How does a small antibody domain grip a surface that mixes oily side chains with charged ones? Burying hydrocarbon can favor binding, but every polar group buried along with it loses its water and needs a new partner. That is the problem on this site, where a helix lies beside a stretch of strand on tag-253, a MEMO1 family protein from a rhabditid nematode. The name is inferred from a C. elegans ortholog, and the sequence may cover only one domain.

The target: SSSRQTNYGKIFAKYVADPRNLFVISSDFCHWGKRFHFTPYEHNTGIPIHEQIAALDKQGMEAISCLEPGAFNEYLKKTQNTICGRNPISVMLQAAEHFRQMNNHSAELRFLRYSQSNQCRSLSDSSVSYAAGALFINPRH

The starting binder, a nanobody: QVQLQESGGGLVQPGGSLRLSCAASGTISSLDFAGWYRQAPGKERELVASIILEDNINYAESVEGRFTISRDNVKNTLYLQMNSLKPEDTAMYYCRDIASKSWGQGTQVTVSS

Residues are numbered sequentially along each chain, with no antibody numbering scheme. All structures and binding outcomes here are computed predictions, and none comes from the lab.

The target's helix presents E51, A54, A55, K58, Q59 and M61, its strand runs through F111, L112, R113 and Y114, and I47 lies in a nearby loop. Every change is to the binder, and each design is built on and compared with the incumbent, the best design so far.

Q: In CDR3, the binder's I98 rests against A55 on the target's helix. Is the I98L variant predicted to retain less affinity than the starting design?

A: No, it is predicted to hold much more, and it becomes the incumbent. Leucine still lies against A55, and the backbone of the binder's A99 gains a hydrogen bond to the target's Q59. Moving the side chain's branch away from the backbone may let the loop settle differently.

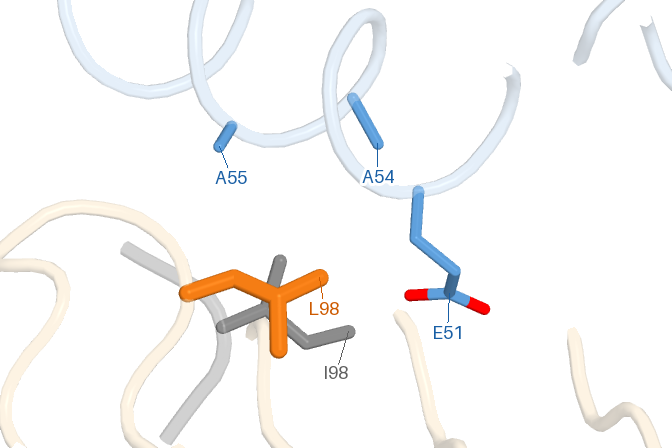
I98L is shown with the target's E51, A54 and A55, with the old side chain gray, the new one orange and target residues blue. These views use one predicted model apiece and draw its polar contacts as dashes; only those that persist from model to model count as bonds in the text.

Q: In CDR2, S50 hydrogen-bonds to the target's E51, while L53 lies against its L112, R113 and Y114. Would S50F with L53S be expected to mature affinity?

A: No, predicted affinity erodes sharply, and neither change is kept. The model cannot place this binder with confidence. One change removes a carboxylate's partner and the other removes an oily contact with the strand, so either could be responsible.

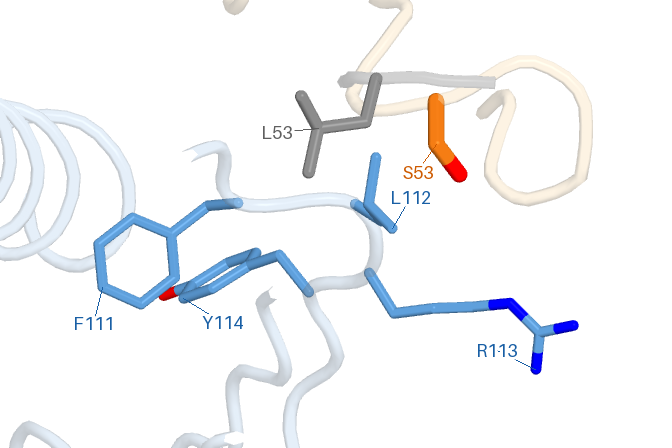
L53S, laid onto the earlier design's pose, is shown with the target's F111, L112, R113 and Y114.

Q: The binder's L53 meets the target's strand, and L98 meets its A55. Does L53F with L98V hurt predicted binding?

A: No, it helps in the model, and the pair enters the incumbent. F53 covers the target's F111 through Y114 and reaches M61 on the helix, while V98 stays against A55. The binder loses A99's hydrogen bond to Q59 and K101's salt bridge with the target's E42. A ring spanning helix and strand plausibly outweighs those losses, though this design alone cannot divide the credit.

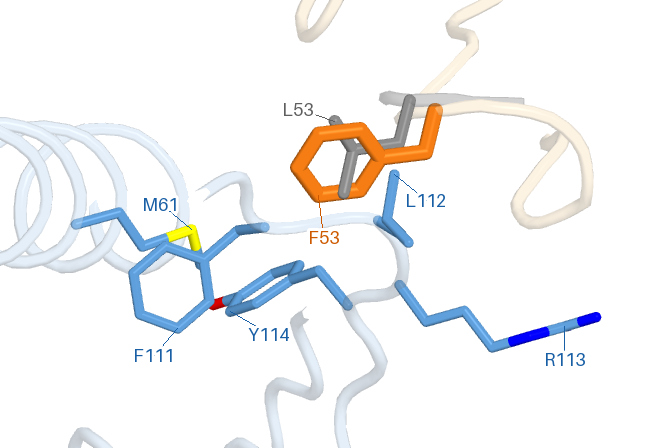
L53F is shown with the target's M61, F111, L112, R113 and Y114.

Q: F53 now touches the target's M61 and strand, while R96 in CDR3 only grazes its I47. With F53G and R96S, is the binder predicted to hold on as well as before?

A: No, it is predicted to hold on far less well, and the incumbent stands. No reliable pose emerges. Losing the ring is the likelier cause, given how much it touches, but the two changes come together.

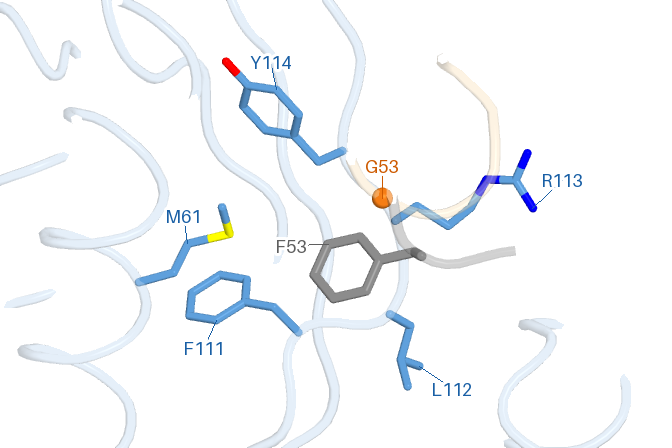
F53G is shown with the target's M61, F111, L112, R113 and Y114.

Q: In CDR1, F33 nestles among the target's A54, K58, M61 and Y114, and the binder's S50 bonds to E51. In what direction, if any, would F33W with S50T move predicted binding?

A: Steeply downward, so both are dropped. The model finds no arrangement it trusts. Tryptophan may be too large for the space, or threonine's added methyl may disturb the hydrogen bond.

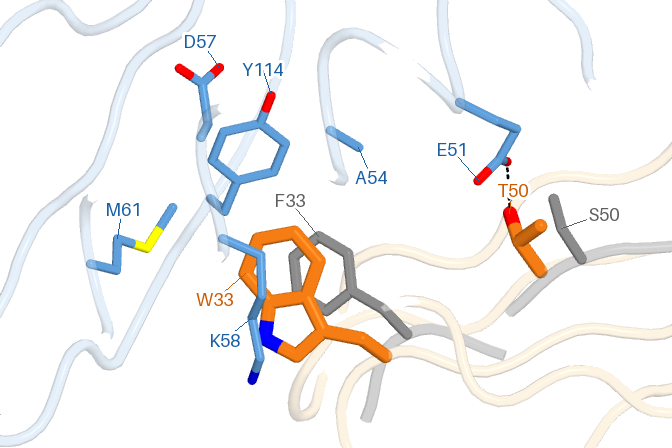
F33W and S50T are shown with the target's E51, A54, D57, K58, M61 and Y114.

Q: D55 in CDR2 lies against the target's R113 and forms a salt bridge with it. Is the D55G variant predicted to retain less affinity than the incumbent?

A: Yes, far less in the model, and it is set aside. Its placement on the target is uncertain. Glycine removes the whole side chain and makes the backbone more flexible, so the loss could reflect missing contact or a looser loop as easily as missing charge.

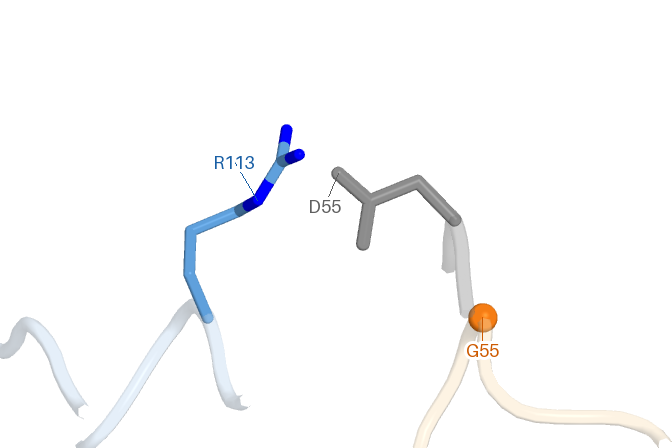
D55G is shown with the target's R113.

Q: The binder's F53 spans the target's M61 and F111 through Y114. Would F53G on its own be expected to mature affinity?

A: No, predicted affinity falls a long way, and F53 stays. Glycine makes no lasting contact, and a new touch between the binder's I52 and the target's A54 does not compensate. Removing the ring is enough for a large loss without any change to R96, probably because it uncovers a broad packing surface.

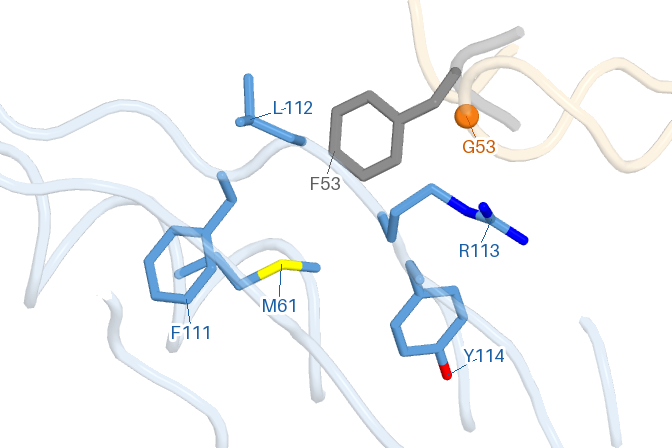
F53G is shown with the target's M61, F111, L112, R113 and Y114.

Q: Consider that same ring, lying across the target's M61 and strand. Does F53L, which restores the starting residue while keeping V98, hurt predicted binding?

A: Yes, it hurts greatly in the model, and the incumbent is unchanged. Leucine still touches the target's F111 through Y114 but misses M61. Oiliness alone therefore seems less useful than the ring's reach. This also points to F53 as the source of the earlier gain from L53F with L98V.

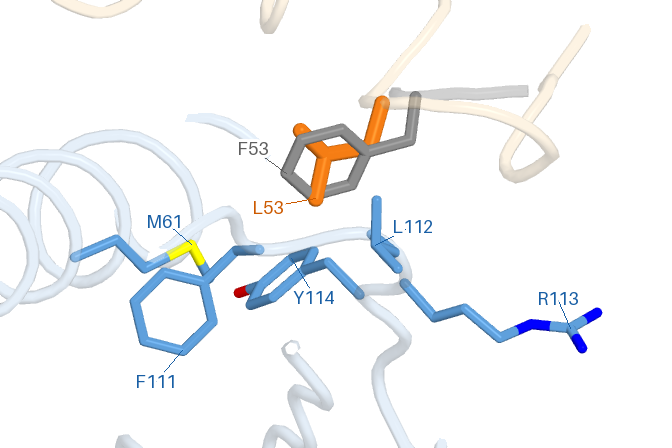
F53L is shown with the target's M61, F111, L112, R113 and Y114.

Q: The binder's F33 is surrounded by the target's A54, K58, M61 and Y114. Is the F33Y variant predicted to hold on as well as before?

A: No, its predicted hold is much weaker, and it is discarded. No dependable pose is found. The only addition is a hydroxyl, which may be crowded or buried without a partner. A snug site would also fit the result with tryptophan.

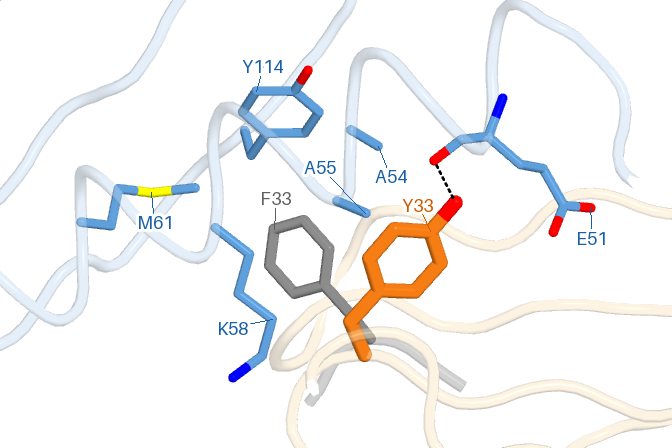
F33Y is shown with the target's E51, A54, A55, K58, M61 and Y114.

Q: I52 in CDR2 touches the target's Y114. In what direction, if any, would I52F move predicted binding?

A: Upward, and this design becomes the incumbent. F52 keeps Y114 and adds E51 and A54 on the target's helix. The small alanine probably leaves room for a ring, which can also lie along the hydrocarbon stem of the glutamate.

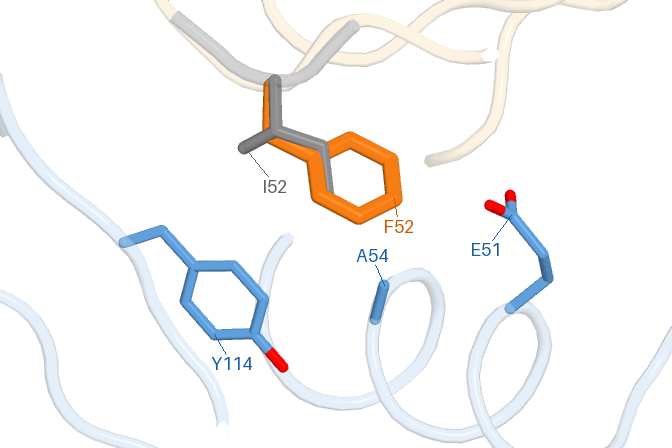
I52F is shown with the target's E51, A54 and Y114.

Q: The binder's R96 brushes the target's I47. Its A99 rests on the target's K58 and, in this incumbent, again makes the backbone hydrogen bond to Q59. Is a variant with R96I and A99W predicted to retain less affinity?

A: Yes, the prediction is for far less, and neither change survives. The model cannot settle on a pose. Tryptophan may be too bulky where alanine sits close to the helix, although a contribution from R96I cannot be excluded.

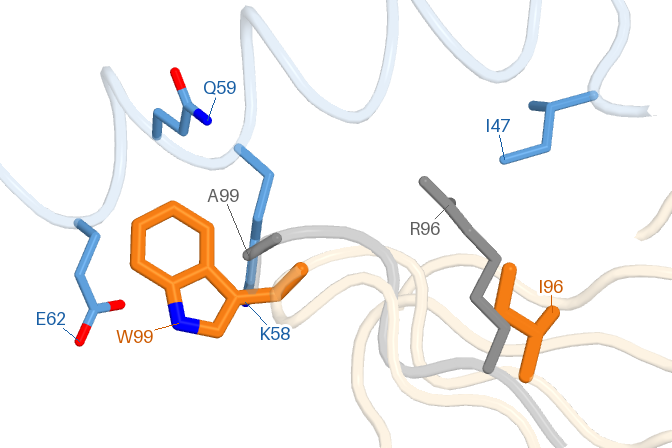
A99W and R96I are shown with the target's I47, K58, Q59 and E62.

Q: The binder's D55 pairs with the target's R113, and R96 has only its glancing contact with I47. Would D55N with R96V be expected to mature affinity?

A: Yes, predicted affinity rises, and both changes join the incumbent. N55 gives up the salt bridge but stays against R113 and hydrogen-bonds to the backbone of the target's Y114. V96 makes no persistent contact. The binder's D32 and F53 gain packing against the target's K58, and its framework R45 bonds to the backbone of the target's T45.

Asparagine's amide can donate a hydrogen bond where aspartate cannot, and shedding the arginine may let the binder sit differently. Neither change is tested alone, but the charge at binder position 55 appears dispensable in this setting.

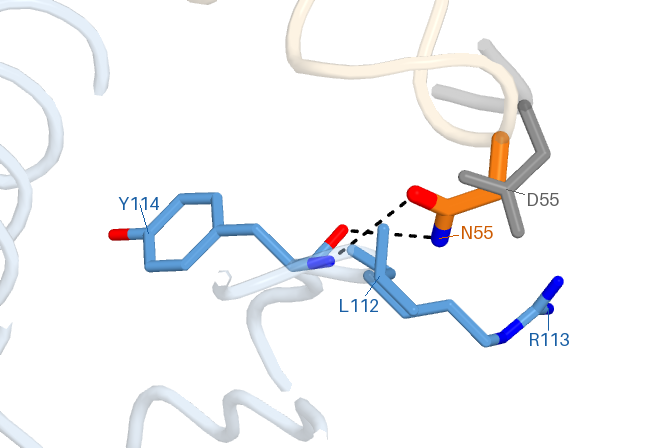
D55N is shown with the target's L112, R113 and Y114.

Q: The binder's F52 lies against the target's E51, A54 and Y114. Does returning to isoleucine with F52I hurt predicted binding?

A: Yes, it hurts in the model, so F52 remains. Isoleucine reaches only Y114, and the binder's D32 and F53 lose their packing on the target's K58. The ring may help seat its neighbors against the helix as well as making contacts of its own.

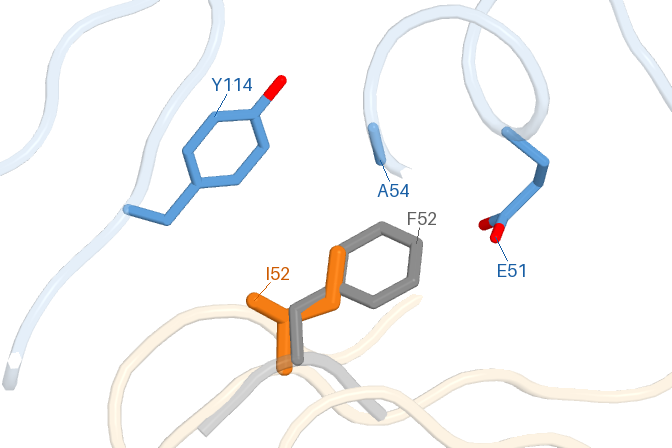
F52I is shown with the target's E51, A54 and Y114.

Q: D32 in CDR1 lies against the target's K58 and forms a salt bridge with it. Is the D32L variant predicted to hold on as well as before?

A: No, its predicted grip is far poorer, and the aspartate is retained. The model has no confidence in any placement. Leucine could touch the lysine's stem but offers nothing to its charged tip, which is a likely reason for the loss.

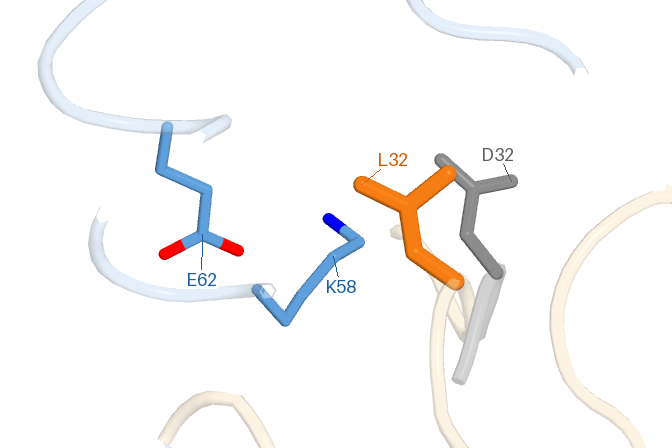
D32L, laid onto the earlier design's pose, is shown with the target's K58 and E62.

Q: The binder's A99 rests on the target's K58, with its backbone bonded to Q59. In what direction, if any, would A99K move predicted binding?

A: Far downward, and the incumbent stands. No convincing pose appears. Lysine brings a positive charge close to the target's K58, and its length may also crowd the helix, as tryptophan's bulk may have done.

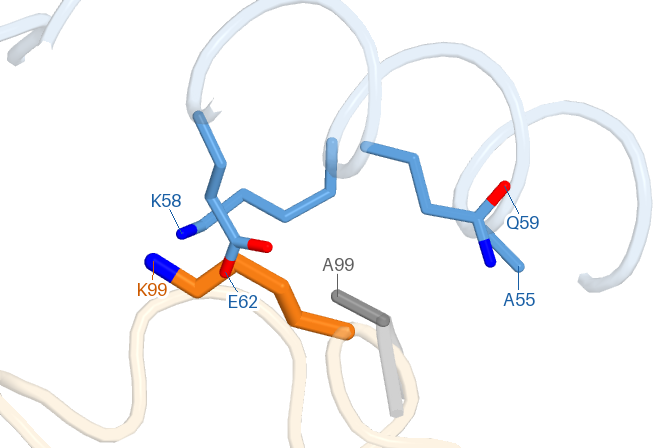
A99K, laid onto the earlier design's pose, is shown with the target's A55, K58, Q59 and E62.

The best design overall carries I52F, L53F, D55N, R96V and I98V. It is predicted to bind far better than the starting nanobody, with a confidently modelled interface.

Its sequence: QVQLQESGGGLVQPGGSLRLSCAASGTISSLDFAGWYRQAPGKERELVASIFFENNINYAESVEGRFTISRDNVKNTLYLQMNSLKPEDTAMYYCVDVASKSWGQGTQVTVSS

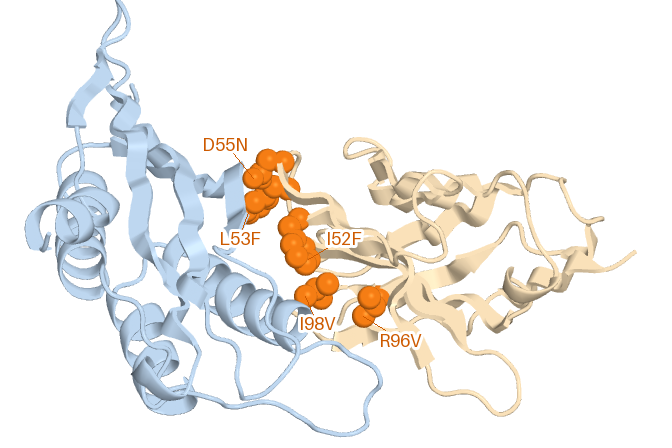
The whole final complex is shown with the target pale blue, the binder pale orange and the side chains that differ from the start as orange spheres.

For this target, the predictions favor phenylalanines at binder positions 33, 52 and 53, each touching both the helix and the strand's Y114. F53 extends from the target's M61 along the strand, and F52 covers E51 and A54. Smaller residues at either position lose predicted affinity, while at 33 even an added hydroxyl is costly.

Around those rings, the predictions favor matched polar groups: aspartate at 32 for the target's K58, and asparagine at 55 beside R113 and the Y114 backbone, tested only together with valine at 96. Serine at 50 keeps its bond to the target's E51, though its replacements are tried only in pairs. In CDR3, they favor a modest aliphatic side chain at 98 over the target's A55, and alanine at 99. The things to avoid are glycine at 53 or 55, an oily replacement for the acid at 32, and a positive or probably any bulky side chain at 99.